The target was small, acid-soluble spore protein H from Bacillales: MDTRRAQEIIDSPVMINVTHQGVPIYIKDVDPDRETATIYPMDDTGNEQEVDVNALIENAEQNRPH

The starting antibody Fv, numbered sequentially along each chain, was: VH: EVQLQESGAELVRPGTSVKMSCKAAGYTFTSYWIGWVKQRPGHGLEWIGDIYPKSGRTNYNEKFKGKATLTADTSSSTAYMQLSSLTSEDSALYYCARIAKQPGGSFDYWGQGTLVTVSA VL: DIVMTQSPASLSASVGETVTITCRASENIISALTWYQQKQGKSPQLLVYNANNLDEGVPSRFSGSGSGTQFSLKINSLQPEDFGSYYCQHNYQLPVTFGTGTKLEIK

Here is the predicted structure of the unmutated complex.
Amino acid sequence: MDTRRAQEIIDSPVMINVTHQGVPIYIKDVDPDRETATIYPMDDTGNEQEVDVNALIENAEQNRPH
Amino acid sequence: EVQLQESGAELVRPGTSVKMSCKAAGYTFTSYWIGWVKQRPGHGLEWIGDIYPKSGRTNYNEKFKGKATLTADTSSSTAYMQLSSLTSEDSALYYCARIAKQPGGSFDYWGQGTLVTVSA
Amino acid sequence: DIVMTQSPASLSASVGETVTITCRASENIISALTWYQQKQGKSPQLLVYNANNLDEGVPSRFSGSGSGTQFSLKINSLQPEDFGSYYCQHNYQLPVTFGTGTKLEIK
Repeated sequence: MDTRRAQEIIDSPVMINVTHQGVPIYIKDVDPDRETATIYPMDDTGNEQEVDVNALIENAEQNRPH
Repeated sequence: EVQLQESGAELVRPGTSVKMSCKAAGYTFTSYWIGWVKQRPGHGLEWIGDIYPKSGRTNYNEKFKGKATLTADTSSSTAYMQLSSLTSEDSALYYCARIAKQPGGSFDYWGQGTLVTVSA
Repeated sequence: DIVMTQSPASLSASVGETVTITCRASENIISALTWYQQKQGKSPQLLVYNANNLDEGVPSRFSGSGSGTQFSLKINSLQPEDFGSYYCQHNYQLPVTFGTGTKLEIK
């Protein structure tokens, strides 16, 4: 995804399912200048890491075509 | 401390409209969705809709489209709900509540409720 | 719409007992489940978010569990202040919906 979509997910009024390398994660923050996101696993919220925002994938069920 | 202060009880007649307020304090009003919830005895809790004050973007429960209109005034940190064409089915306690972030969608702070009584 | 069904609808228990309230979703909501407590005459209050995370200040005798479609709220060693109504809610997609509620009464 891009940084605009990642920020929309952070500000969503519902939970949007996102994966990184197949692992379900939460997006804590986005750096639009670096095109990175701070993420943590849903089952290990203390394990933050910074990843390329382009490596984040929305759940296909919630990523509907326009 | 985060606070949501709702407007006072309303006694109104069928067929009229009512507009209630939800004044926010203790946080950045424009950065959080505000949801509205209806409670009647025997009917539990029903989500009406929500609003994002920064943009004015709204989502409505289909059951309340045409009934409820959500607005926000960022200069006063106040969200509003208007209910139109009132009937006895609209007699209820109405809450505003802030929607948390990460994970989104939980209501982390609630107003005290606005009681609406629709009486002929 | 995702239908949230709570069980039991009402429950009588004594102080010091342990009780479990269940919530079932009609569709897989992964862990997007929230529990609220509503004491008589008061607003709902957040207890548990993301199925098993206690909100700040919630006593450790409360615990949430479950994933997918089956969820539980457990209250160990009931205290007088725990009596009231409990609601689950999913935040998986719009419209968000609440469970049918469980009224917990003193025996």

Every structure and outcome here was predicted by computation, and none was measured.

The first mutant, light S31N with Y92H, was worth a look because it left predicted binding about where it was. Light Ser31 had grazed target Met15, and Asn31 also brushed target Asn17 and Met42. Light His92 lay against target Asn63, whereas the tyrosine had skimmed target Val14, Met15, Glu61 and Gln62. These seemed to be even trades at the rim of the interface, and the starting antibody remained the working design.

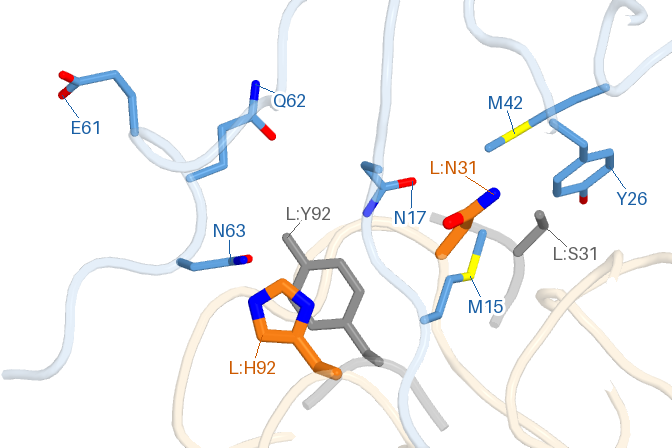
Light S31N and Y92H, with old side chains in gray, new ones in orange, and target residues including Met15 and Asn63 in blue. The close-ups each come from a single predicted structure, whose polar contacts are dashed; the discussion ignores those that don't recur across predictions.

Carrying heavy I99F and P103L, the binder was predicted to attach far less firmly. In CDR-H3, heavy Ile99 had rested on target Pro13, and heavy Pro103 on target Tyr26. The mutant could not be placed reliably, so crowding by phenylalanine or a loop loosened without proline could only be guesses. Neither replacement was kept.

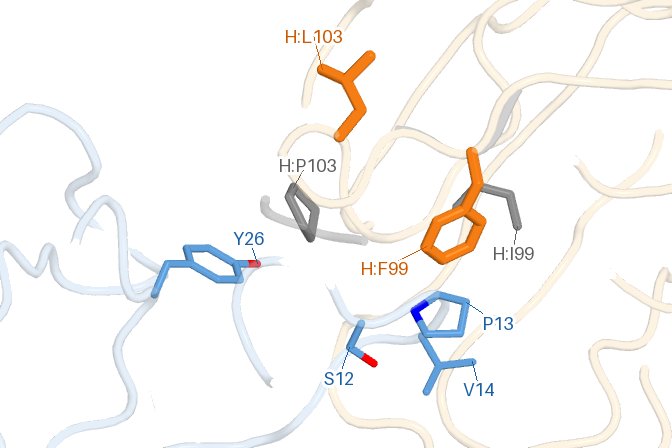
Heavy I99F and P103L, laid onto the earlier pose beside target Pro13 and Tyr26.

Following heavy Q102R with light A32S and L94F, modelled binding was reduced. Light Ala32 and Leu94 had made nonpolar contacts with target Met15 and Val14, respectively, while heavy Gln102 had only brushed the target. A polar serine may have suited the methionine less well, but no dependable pose emerged to show this. The mutant was set aside.

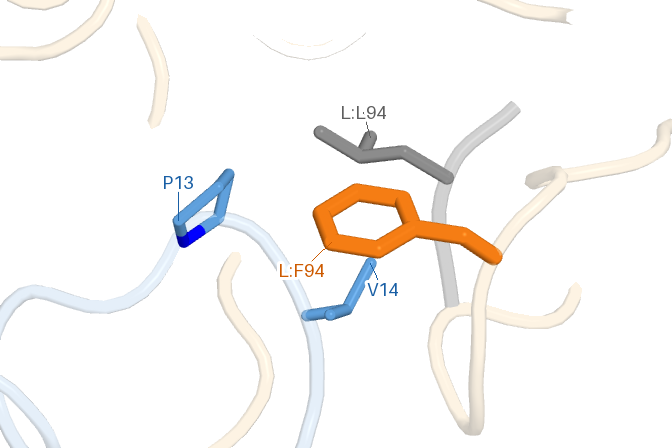
Light L94F beside target Pro13 and Val14.

Light Y92S with Q93D deserved a look because it improved predicted binding. In CDR-L3, the tyrosine's glancing contacts gave way to a hydrogen bond from light Ser92 to target Arg64. Light Asp93 grazed target Val14, as the glutamine had, and also approached that arginine. A negative charge near a positive one plausibly helped, although the replacements were not tested separately. This mutant became the working design.

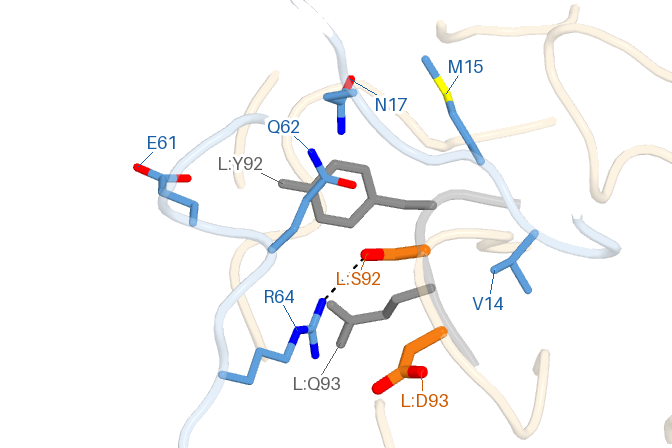
Light Y92S and Q93D near target Val14, Met15 and Arg64.

With light N91R and D93Y, the binder was expected to hold less firmly. Light Arg91 kept the asparagine's backbone hydrogen bond to target Met15 and added a bond to the backbone of target Pro13. Light Tyr93 leaned on target Arg64 but lacked the aspartate's charge. Meanwhile, heavy Pro103 and Gly104 lost their contacts with target Met15, and heavy Gly105 its bond to target Pro13. The new contacts apparently did not repay the added bulk or altered charge, and the working design stood.

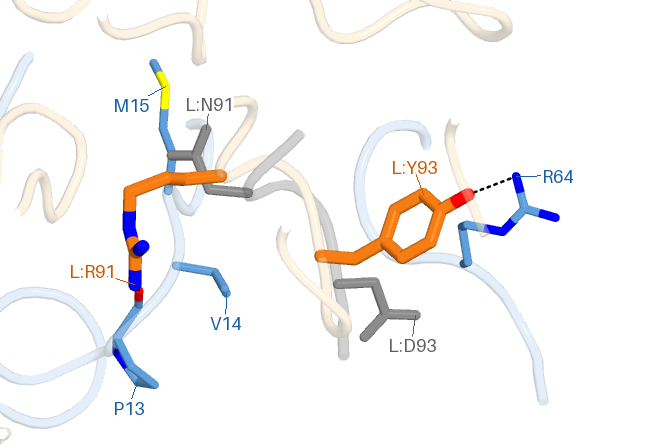
Light N91R and D93Y with target Pro13, Met15 and Arg64.

After light N50W and V96W, computed binding was greatly reduced. Light Asn50 had lain against target Met15 and hydrogen-bonded to target Tyr26, while light Val96 had just reached target Val14. Two tryptophans may have been too much to fit there, though the mutant's pose was too uncertain to tell. Both were dropped.

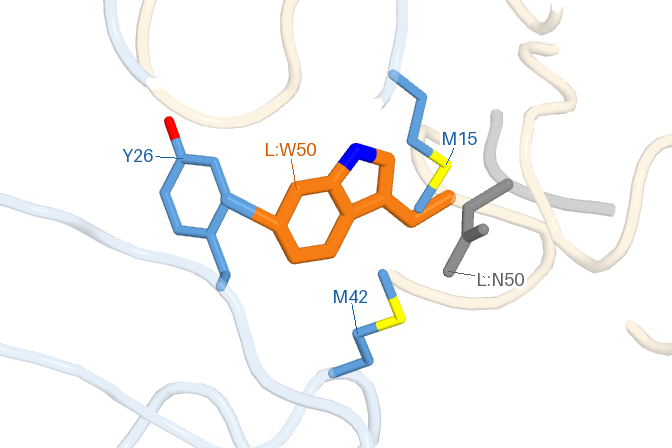
Light N50W among target Met15, Tyr26 and Met42.

Light N91S, S92Y and L94Y merited a look because together they greatly improved predicted binding. The smaller light Ser91 retained the backbone bond to target Met15. The restored light Tyr92 gave up the bond to target Arg64 and settled against that methionine. Light Tyr94 covered target Pro13 as well as Val14, the leucine's partner, and an aromatic face is generally a good match for a proline ring.

The pose also shifted. Heavy Trp33 now pressed on target Asp11, heavy Tyr52 hydrogen-bonded to it, and heavy Asp50 met target Pro13. Heavy Pro103, Gly104 and Gly105 lost the same contacts as in the N91R mutant, so those were apparently dispensable in this arrangement. No single replacement could take the credit, and all three entered the working design.

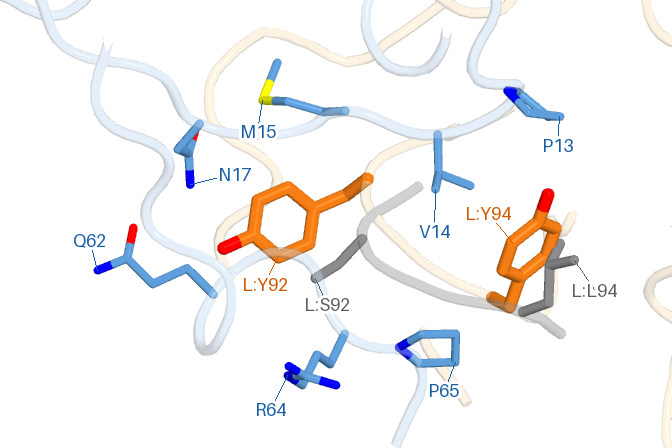
Light S92Y and L94Y beside target Pro13, Val14 and Met15.

Carrying light S91W and D93I, the binder was predicted to attach less firmly. Light Trp91 preserved the backbone bond and added packing against target Met15 and Tyr26, while light Ile93 skimmed target Val14 and Arg64 as the aspartate had. However, heavy Gln102 traded its bonds to the backbone of target Ser12 and Val14 for contacts with target Ile9, Tyr26 and Ile27, and heavy Lys101 stopped packing against target Asp11. The large ring may have displaced CDR-H3, or the lost charge may have mattered. The mutant was not kept.

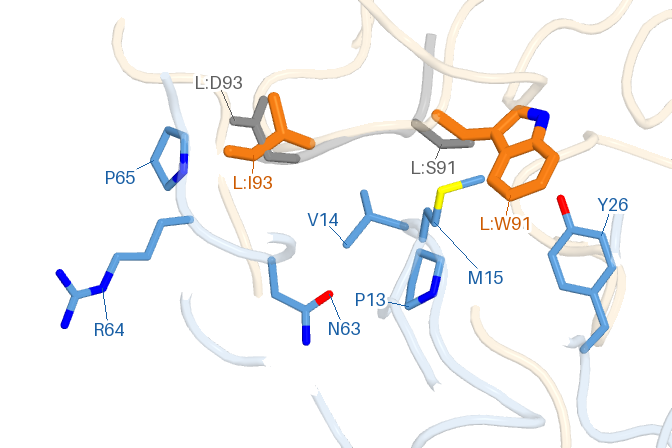
Light S91W and D93I near target Met15, Tyr26 and Arg64.

Following heavy G105E with light S91Q and Y94G, modelled binding fell sharply. Heavy Glu105 packed against target Pro13 and Val14, where glycine had made little contact, and light Gln91 kept the backbone bond. Light Gly94, though, had no ring to cover those target residues. The pose moved, gaining contacts with target Pro24, Tyr26 and Met42 but pulling heavy Trp33 and Tyr52 off target Asp11. That looked like a poor exchange, and the working design stayed.

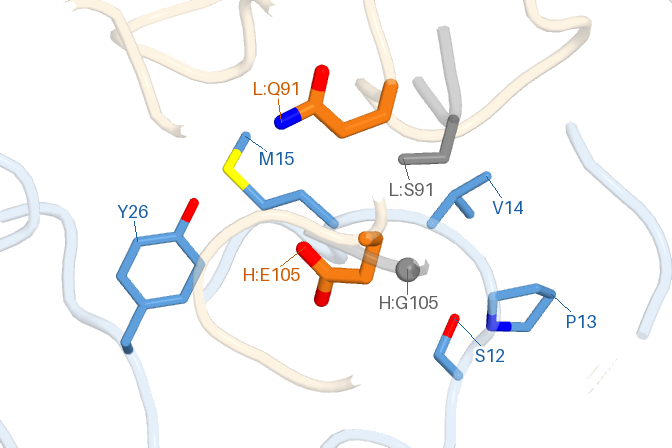
Heavy G105E and light S91Q with target Pro13, Val14 and Met15.

Light S91R, Y92F and Y94L were worth a look because they severely impaired predicted binding. The original side chains had lined target Pro13, Val14 and Met15, and their replacements yielded no trustworthy pose. Light Leu94 had been tolerated earlier, whereas light Arg91 had now appeared in two weaker-ranked mutants. That cast suspicion on the arginine without isolating it, and none of the three was retained.

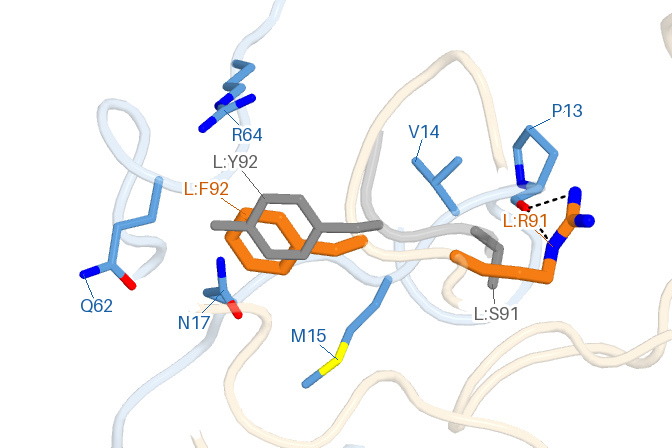
Light S91R and Y92F near target Pro13, Val14 and Met15.

Bearing heavy W33Y with light S91Y and D93Y, the binder was expected to hold far less firmly. Heavy Tyr33 still covered target Asp11 and Pro13, adding Ser12, and light Tyr93 lay against target Arg64 and Pro65. Light Tyr91 met target Pro13 and Val14 but lost the backbone bond to target Met15. Light Ile30 also left that methionine, and heavy Gln102 lost its packing on target Ile10 and its bond to target Ser12. Extra aromatic surface seemed no substitute for those interactions, and the mutant was discarded.

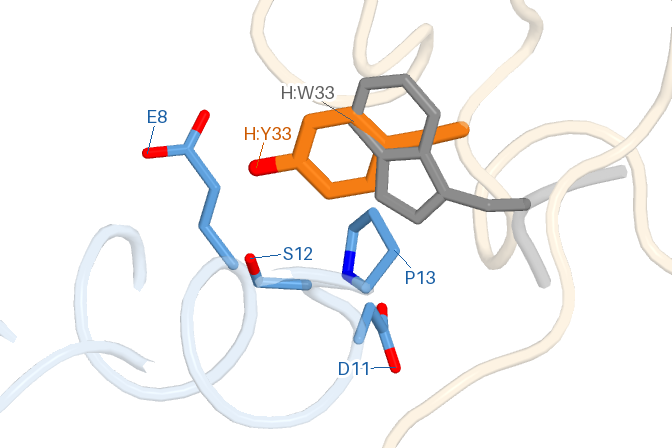
Heavy W33Y beside target Asp11, Ser12 and Pro13.

After heavy Y52K and I99L, computed binding was much reduced. Heavy Tyr52 had both packed against and hydrogen-bonded to target Asp11, and heavy Ile99 had sat on target Pro13. Lysine offered a complementary charge but no ring, and leucine branches differently from isoleucine. Without a credible pose, the contacts could not say which mattered. The working design was unchanged.

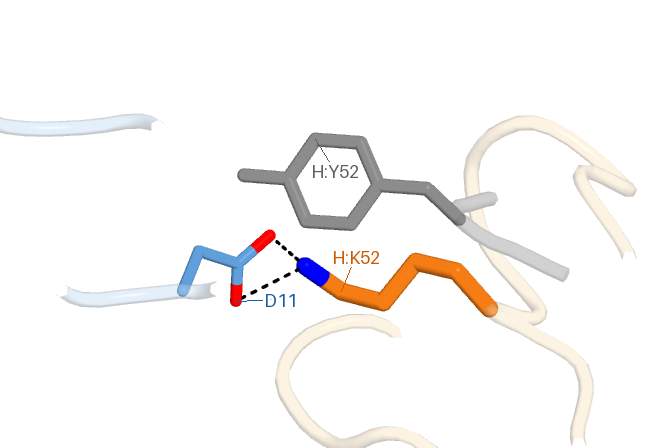
Heavy Y52K next to target Asp11.

Heavy R57I with K101S deserved attention because it strongly impaired predicted binding. Heavy position 57 made no lasting target contact with either side chain. Heavy Lys101, however, had formed a salt bridge with target Asp11 and lain along target Ile10 and Asp11, which the short, neutral serine scarcely reached. Heavy Tyr52 also lost its packing, and heavy Gln102 its bonds to target Ser12 and Val14. Losing the lysine was the likelier cause, and neither replacement went forward.

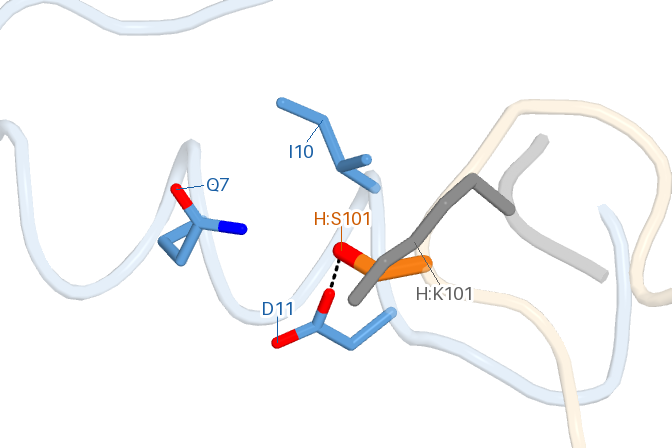
Heavy K101S with target Gln7, Ile10 and Asp11.

Carrying heavy R57E and light N50I, the binder was predicted to attach less firmly. Heavy position 57 again had no steady partner. Light Ile50 packed against target Tyr26 but could not supply the asparagine's hydrogen bond. Light Ser31 lost its own bond to that tyrosine, and light Ile30 came away from target Met15. This suggested that the tyrosine's hydroxyl favored polar neighbors, though the heavy-chain charge reversal might also have contributed. The mutant was set aside.

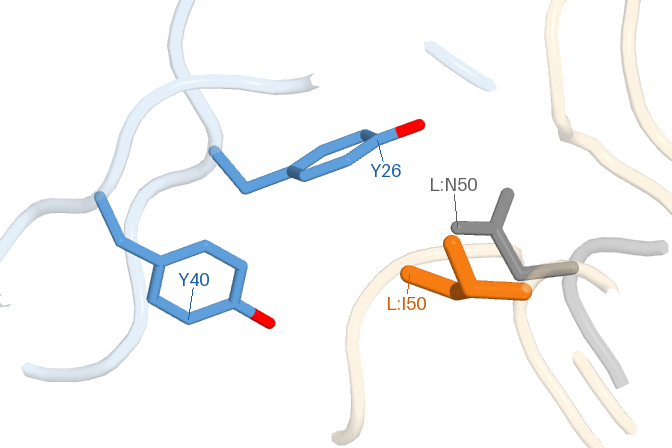
Light N50I beside target Tyr26 and Tyr40.

Following heavy Q102V with light Y92D and Y94M, modelled binding was greatly reduced. Heavy Gln102 had packed against target Ile10, bonded to it backbone to backbone, and reached the backbone of target Ser12 and Val14 with its side chain. Valine has no amide for those side-chain bonds, and the light replacements removed the rings covering target Pro13, Val14 and Met15. Either loss could have hurt, but the mutant had no reliable pose and was not kept.

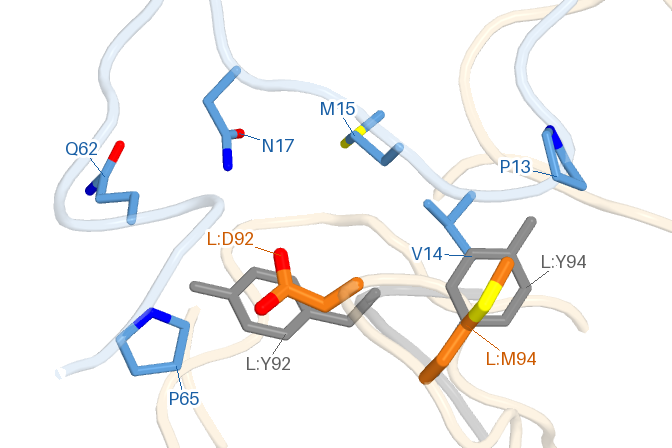
Light Y92D and Y94M near target Pro13, Val14 and Met15.

The best design overall differed from the start by light N91S, Q93D and L94Y. It was predicted to bind far better, with moderate confidence in its modelled interface. Its sequence was: VH: EVQLQESGAELVRPGTSVKMSCKAAGYTFTSYWIGWVKQRPGHGLEWIGDIYPKSGRTNYNEKFKGKATLTADTSSSTAYMQLSSLTSEDSALYYCARIAKQPGGSFDYWGQGTLVTVSA VL: DIVMTQSPASLSASVGETVTITCRASENIISALTWYQQKQGKSPQLLVYNANNLDEGVPSRFSGSGSGTQFSLKINSLQPEDFGSYYCQHSYDYPVTFGTGTKLEIK

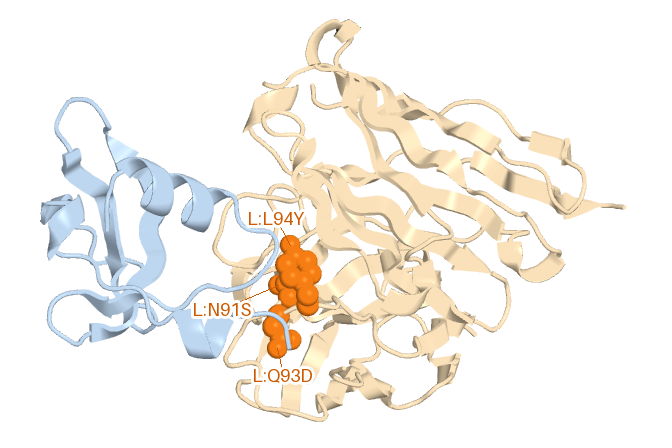
The whole final complex, with the target in pale blue, the binder in pale orange, and side chains that differ from the start as orange spheres.

Taken together, the predictions favored a binder that gripped the target from Ile10 through Met15. Target Asp11 was best served by positive heavy Lys101 alongside aromatic heavy Trp33 and Tyr52, with the amide of heavy Gln102 bonding to the nearby target backbone. The nonpolar target stretch of Pro13, Val14 and Met15 suited heavy Ile99, light Ile30 and Ala32, and the rings of light Tyr92 and Tyr94. The predictions also favored a small residue at light 91 that kept its backbone bond to target Met15, an acidic one at light 93 near target Arg64, and polar light Ser31 and Asn50 beside target Tyr26, which heavy Pro103 packed against.

They disfavored bulky side chains at light 91, hydrophobic ones at light 50, and removing the charge or rings around target Asp11 and Pro13. Because the replacements always came in groups, each of these preferences remained an inference, but extra contacts repeatedly failed to pay when the grip on that central stretch was disturbed.